Target, a DUF551 domain-containing protein from Micrococcaceae: MGLFNKPTKFVLDGAEYEHADPHPEHESGSVTRFESRTEPEVIALVPLVGGGTVEVHGYATFYSKDWVDVVWTDEGAQHMSCWVPAPDVRRPDEGEWRGRYVQF

Starting nanobody, numbered sequentially along the chain: QVQLVESGGGLVQAGGSLRLSCAASGSITTLITQGWYRQAPGKQRELVATIWLSGVTYYADSVKGRFTISRDNAKNTVYLQMNSLKPEDTAVYYCRHSIFFDGQFLEYWGQGTQVTVSS

The two are predicted to dock like this:
Amino acid sequence: MGLFNKPTKFVLDGAEYEHADPHPEHESGSVTRFESRTEPEVIALVPLVGGGTVEVHGYATFYSKDWVDVVWTDEGAQHMSCWVPAPDVRRPDEGEWRGRYVQF
Amino acid sequence: QVQLVESGGGLVQAGGSLRLSCAASGSITTLITQGWYRQAPGKQRELVATIWLSGVTYYADSVKGRFTISRDNAKNTVYLQMNSLKPEDTAVYYCRHSIFFDGQFLEYWGQGTQVTVSS
């Protein structure tokens, strides 16, 4: 029996990044899923290994009080996900979102 | 609920400076961003500057190097310092706050303050 290692390295604007893959502790039942097929398009400051953030355009899938799970597709068509602090996730303005469609 | 009040607009000569203020009142929960938008007659509202809770900033290309967004948390106030003003900066400037609460992304807007830059 093995453990899954989700990918943490991705490419945006020709640059390679590695997200920090936070694992927030959630009490049972404290994580809520956004409605299927209505997952909001979001812009998020994804935390990086070594500190700092990078802006990604993706979708919000789950949330808790202080965290949002953000999914996106990088330039290599890799499906990525990362828990992001809720203050670092926002709705895009009209015409601002540049993400790629993700089949949920 | 959150109420936003802009101030500091007015008439200024090209090359001059103004500082806009946006004071927030009411209950502010999980703040995401504070920002300034502007709308000139006959044009769409456009983003001018944004500041995240973390302090990360973004500026529209047309104002980079001339405008500075900042925040004073003790006063619940966000500022826009506008230097080297041009006639093209003439617009109504709106303050916006974005928050996240219980799965909802919510926005609050001020009433706007007029900035007029004469040549």

All structures and binding outcomes here are computed predictions, not laboratory measurements.

## Mutant 1

What does W52->F in the binder's CDR2 do?

Result: Predicted affinity falls sharply, and the starting design remains the incumbent. W52 lies against target L45, D88, V89 and R90, whereas the mutant cannot be placed reliably. The smaller ring may cover too little of this patch.

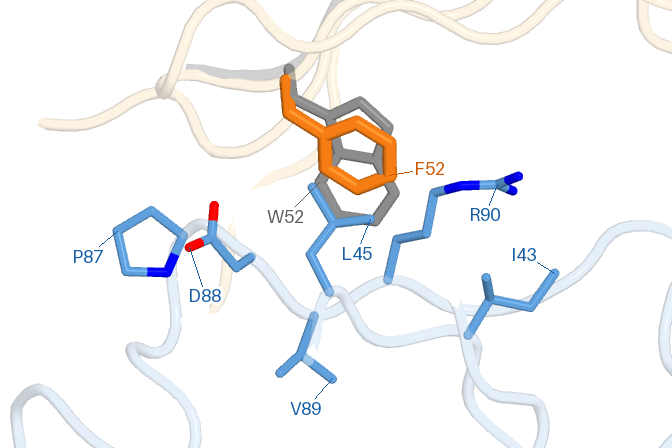
W52->F near target L45, D88, V89 and R90, with the old side chain gray, the new one orange and target residues blue. Dashes in these pictures mark polar contacts in a single prediction; the text counts only contacts that most of the models share.

## Mutant 2

How does L31->S in CDR1 fare?

Result: It ranks higher and becomes the incumbent. Leucine only grazed target P87, and serine makes no stable contact. Elsewhere, binder T33 meets target R90 and binder Y37 gains hydrogen bonds to target R90 and E96, while binder T30 and I32 lose contacts. The benefit seems indirect, coming from a resettled interface.

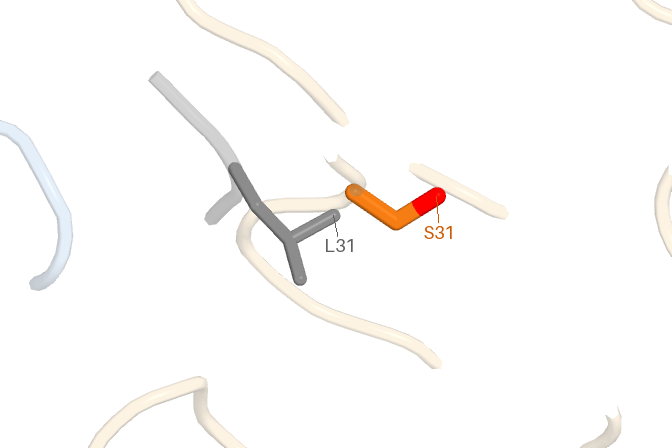
L31->S, with no target residue close enough to draw.

## Mutant 3

What follows from S98->E in CDR3?

Result: Predicted affinity decreases steeply. Serine only brushed target R90, while glutamate rests against R90 and R91 and hydrogen-bonds to the R91 backbone. An acid beside arginines looks attractive, but binder Y37 trades its hydrogen bonds to target R90 and E96 for one to D93, which may outweigh the gain.

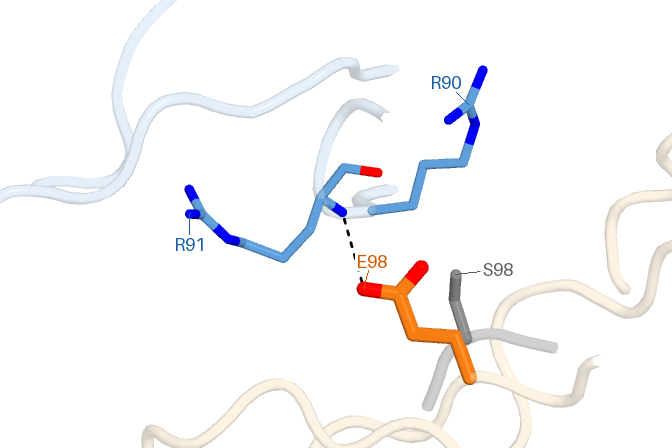
S98->E beside target R90 and R91.

## Mutant 4

What happens with F100->V in CDR3?

Result: The mutant is far inferior by the score. F100 sits among target F34, Y63, V68 and A86, a largely hydrophobic group suited to an aromatic ring. Valine yields no dependable pose, probably because it is too short to span them.

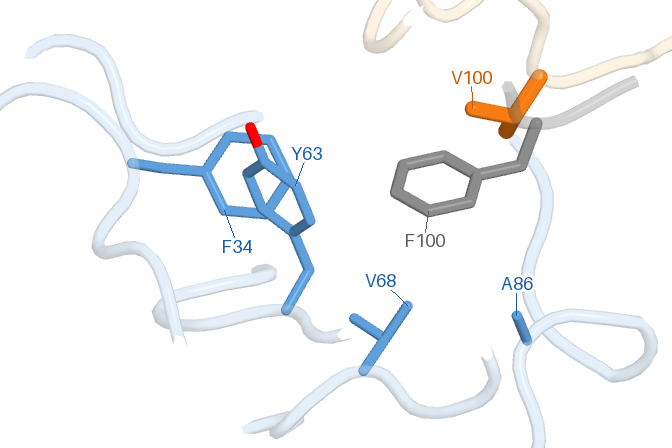
F100->V overlaid on the earlier pose, with target F34, Y63, V68 and A86.

## Mutant 5

How does R96->Y in CDR3 compare with the incumbent?

Result: It ranks much lower. Although close to the like-charged target R90, binder R96 hydrogen-bonds to the target's R91 backbone and touches D93. With tyrosine, the complex is uncertain. A rigid, neutral ring probably cannot replace a flexible cation beside this acidic loop.

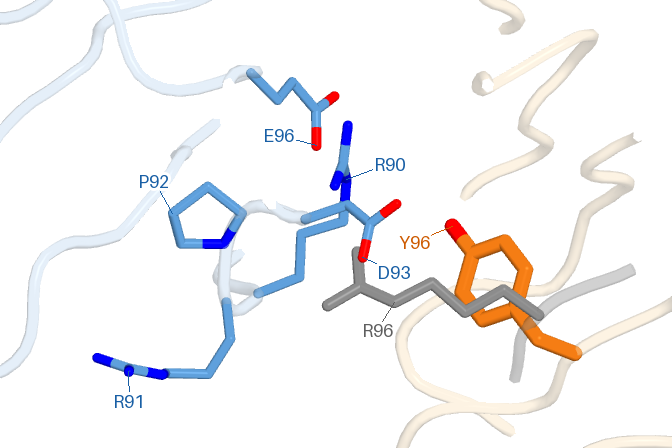
R96->Y near target R90, R91, D93 and E96.

## Mutant 6

What is the effect of W52->N in CDR2?

Result: Predicted affinity drops a long way. In the incumbent, W52 covers target I43, L45, D88, V89 and R90, but asparagine gives no trustworthy placement. A small polar amide presumably offers little to so hydrophobic a surface.

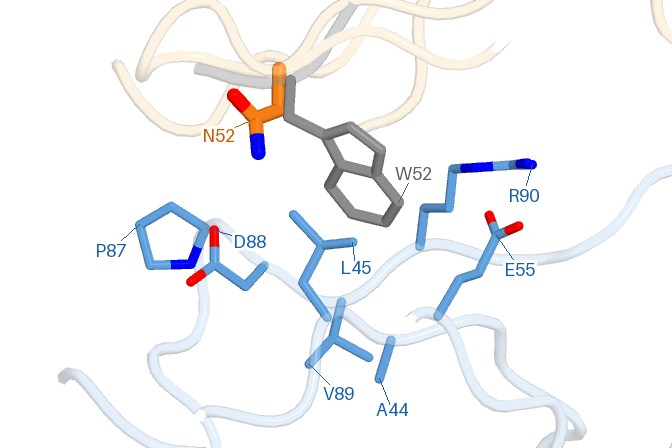
W52->N overlaid on the earlier pose, with target L45, D88, V89 and R90.

## Mutant 7

What comes of S54->A in CDR2?

Result: By the score, it is markedly inferior. Serine lightly touches target L45 and D88, alanine keeps no consistent contact, and binder F105 picks up target R90. These small shifts do not explain so large a loss.

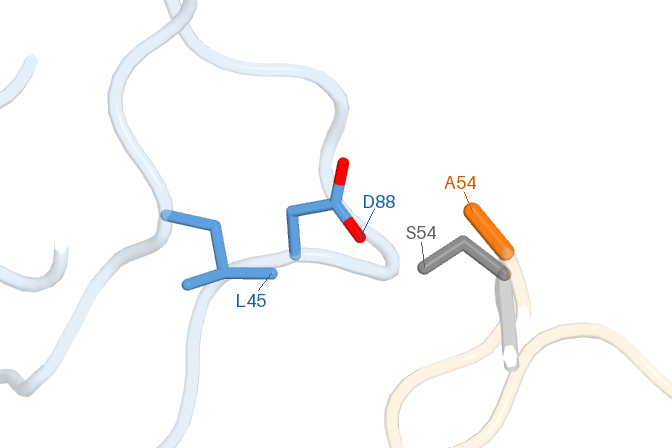
S54->A near target L45 and D88.

## Mutant 8

How does the design respond to T50->D in CDR2?

Result: Predicted affinity decreases greatly. Threonine just reaches target R90, so aspartate could in principle form a salt bridge, yet no reliable pose emerges. Partly burying a charge here may cost more than pairing returns.

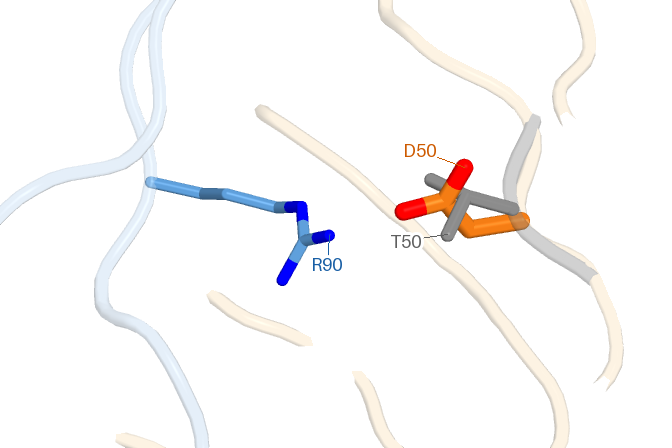
T50->D overlaid on the earlier pose, with target R90.

## Mutant 9

Where does G103->L in CDR3 rank?

Result: It ranks far lower. Glycine skims target F34 and Y63, and with leucine the binder's position becomes uncertain. The loop may need glycine's backbone freedom, or there may be no room for a side chain.

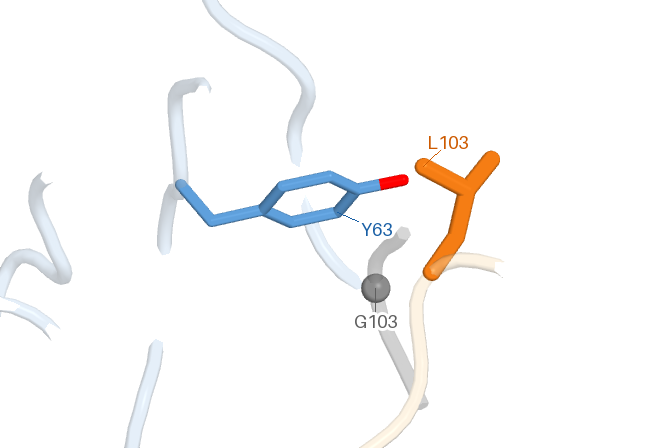
G103->L overlaid on the earlier pose, with target Y63.

## Mutant 10

What does Y58->N in CDR2 bring?

Result: Predicted affinity rises, and this mutant, which also carries L31->S, becomes the incumbent. Tyrosine and asparagine both make only glancing contact with target E55, so the contacts leave the gain unexplained.

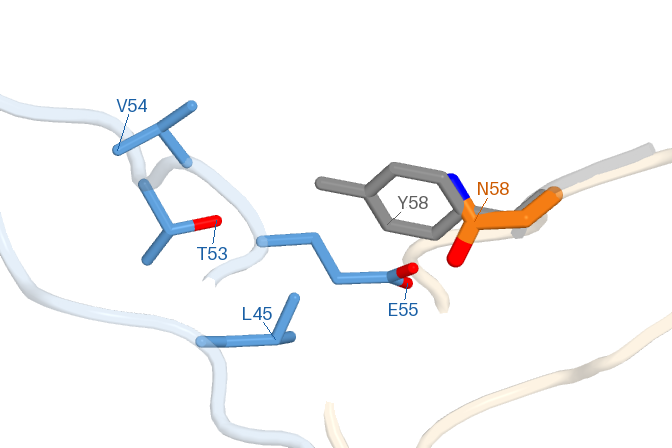
Y58->N near target L45, T53 and E55.

## Mutant 11

How does S98->E in CDR3 fare alongside N58?

Result: Predicted affinity again falls steeply. Glutamate replaces serine's faint contact with packing against target R90 and R91 and a hydrogen bond to the R91 backbone. Binder Y37 again abandons target R90 and E96 for a bond to D93, strengthening the suspicion that this trade is costly.

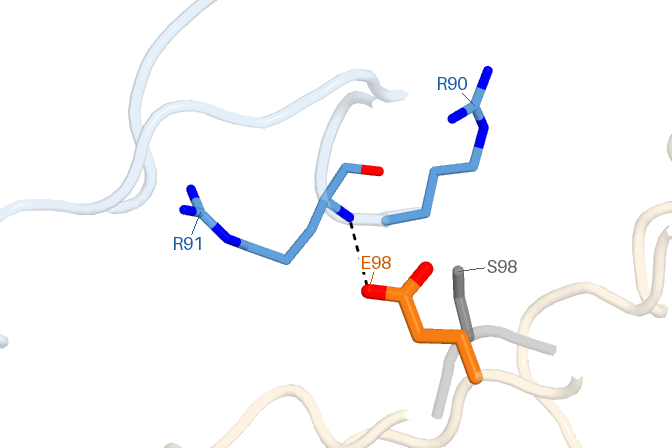
S98->E next to target R90 and R91.

## Mutant 12

What does W52->F in CDR2 do to the present incumbent?

Result: It ranks lower, though less drastically than in the starting design. Phenylalanine holds target L45, D88 and R90 but loses I43 and V89. Binder N58 gains a hydrogen bond to target E55, apparently too little to make up for the missing breadth of tryptophan.

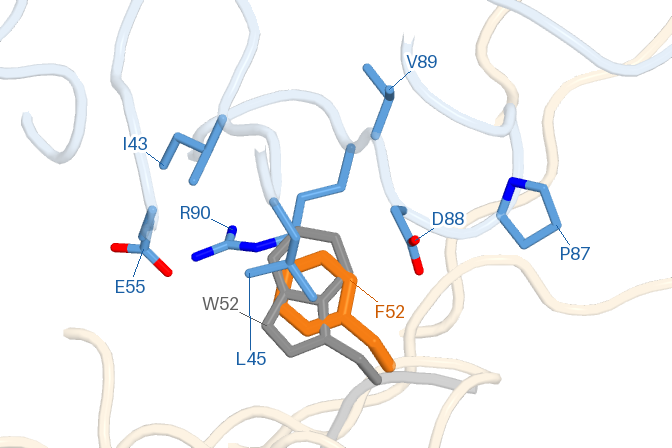
W52->F with target I43, L45, E55, D88, V89 and R90.

## Mutant 13

What happens with F105->W in CDR3?

Result: The mutant is inferior by the score. F105 nestles among target F34, P40, V42, A60, V89, R90 and R91. Tryptophan keeps all but A60 and adds a hydrogen bond to the V89 backbone. Binder Y37 and R96 form new bonds to target D93, but Y37 loses target R90 and E96. The larger ring may nudge the binder into a less favorable seat.

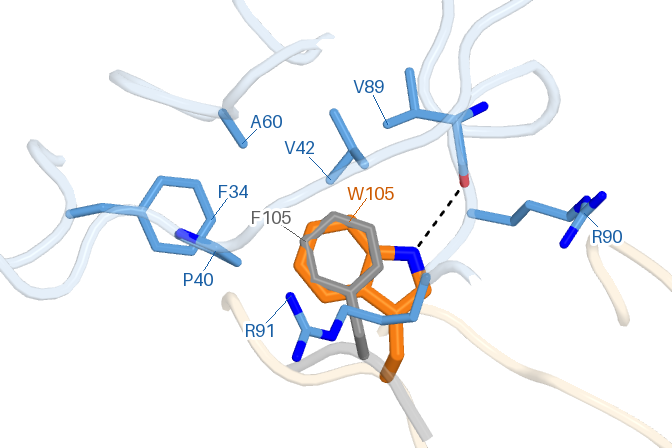
F105->W among target F34, P40, V42, A60, V89, R90 and R91.

## Mutant 14

What follows from F100->L in CDR3?

Result: Predicted affinity decreases sharply. Of phenylalanine's target partners, F34, Y63, V68 and A86, leucine retains just a trace of contact with A86. Hydrophobicity alone appears insufficient without the ring's size and flat shape.

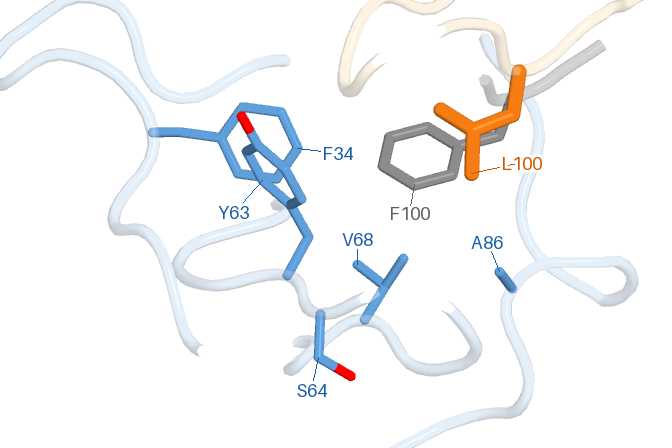
F100->L near target F34, Y63, V68 and A86.

## Mutant 15

How does F105->D in CDR3 compare?

Result: It ranks lower. Aspartate forms a salt bridge with target R91 but gives up the ring's other contacts. Binder F100 shifts onto target P40, V42 and A60, leaving Y63 and A86. That shift may cushion the loss, but one ring now seems to be doing the work of two.

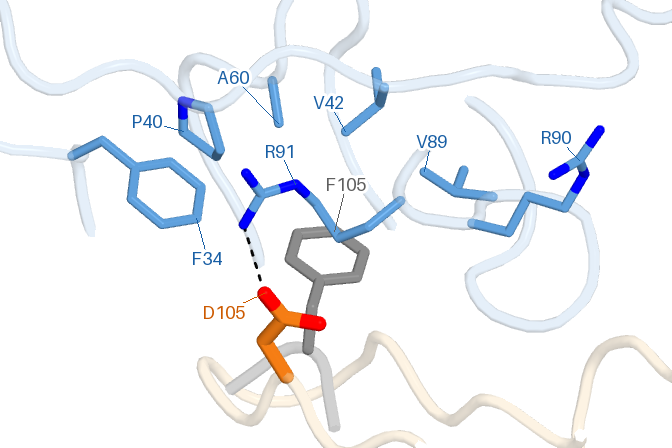
F105->D with target F34, P40, V42, A60 and R91.

## Mutant 16

What is the effect of S31->M in CDR1?

Result: Predicted affinity is essentially unchanged, and the incumbent keeps S31. Neither residue engages the target persistently. Since a long, nonpolar methionine does about as well, the earlier gain may owe more to removing leucine than to adding serine.

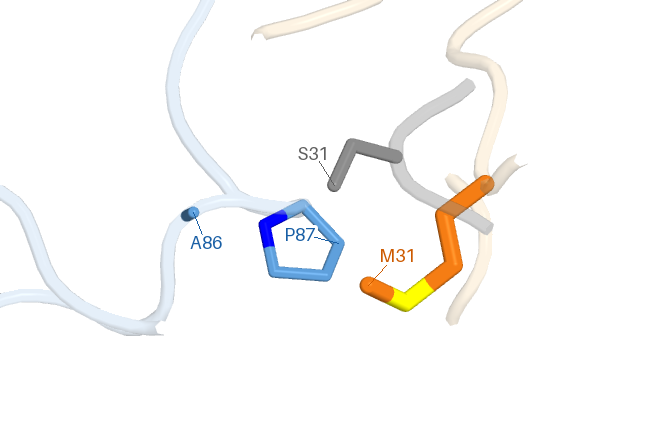
S31->M near target A86 and P87.

## Mutant 17

How does F100->I in CDR3 fare?

Result: It is much inferior by the score. The ring's contacts with target F34, Y63, V68 and A86 give way to an uncertain pose. As with valine and leucine, a branched aliphatic side chain seems unable to fill this site.

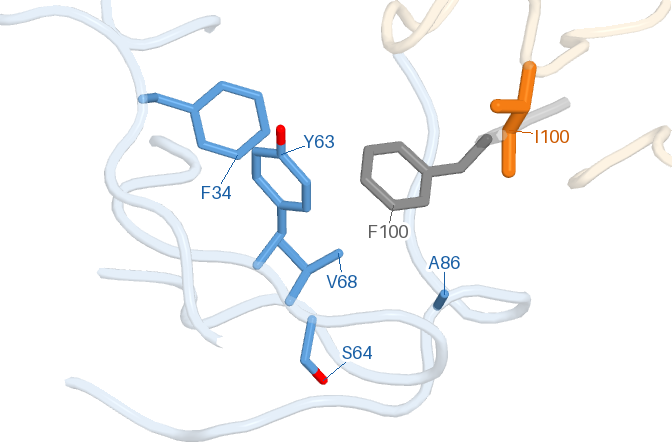
F100->I overlaid on the earlier pose, with target F34, Y63, V68 and A86.

## Mutant 18

What comes of R96->F in CDR3?

Result: Predicted affinity falls heavily. In the incumbent, binder R96 hydrogen-bonds to the target's R91 backbone, touches D93 and forms a salt bridge with target E96. Phenylalanine makes no lasting contact. Together with the tyrosine mutant, this suggests that arginine's charge and reach matter.

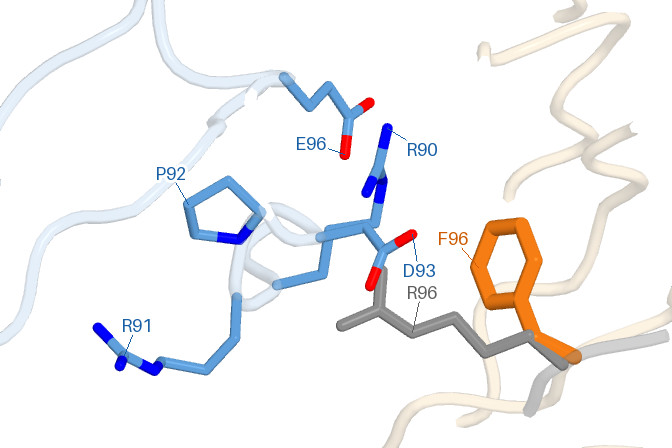
R96->F near target R90, R91, D93 and E96.

## What the predictions favor

The best design carries L31->S/Y58->N, ranks far higher than the start and has a confidently predicted interface.

Final sequence: QVQLVESGGGLVQAGGSLRLSCAASGSITTSITQGWYRQAPGKQRELVATIWLSGVTNYADSVKGRFTISRDNAKNTVYLQMNSLKPEDTAVYYCRHSIFFDGQFLEYWGQGTQVTVSS

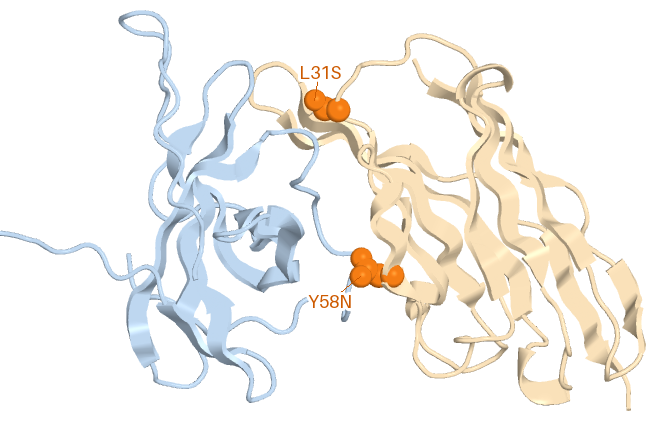
The final complex, with the target pale blue, the binder pale orange and the side chains that differ from the start as orange spheres.

The predictions favor three aromatic anchors on the binder. Tryptophan at 52 spans target I43, L45 and D88 to R90. Phenylalanine at 100 fits among target F34, Y63, V68 and A86. Phenylalanine at 105 covers target F34, P40, V42, A60 and V89 to R91.

The target's charged loop appears to want polar partners. Binder R96 bonds to the R91 backbone and target E96, binder Y37 hydrogen-bonds to target R90 and E96, and the binder's framework R45 pairs with target D93.

At the binder's edge, the predictions prefer serine or methionine to leucine at 31 and asparagine to tyrosine at 58, and they favor keeping S54 and G103. They argue against shrinking the anchors, enlarging F105, replacing R96 with a ring, or placing acids at 50, 98 or 105 just because target arginines are near.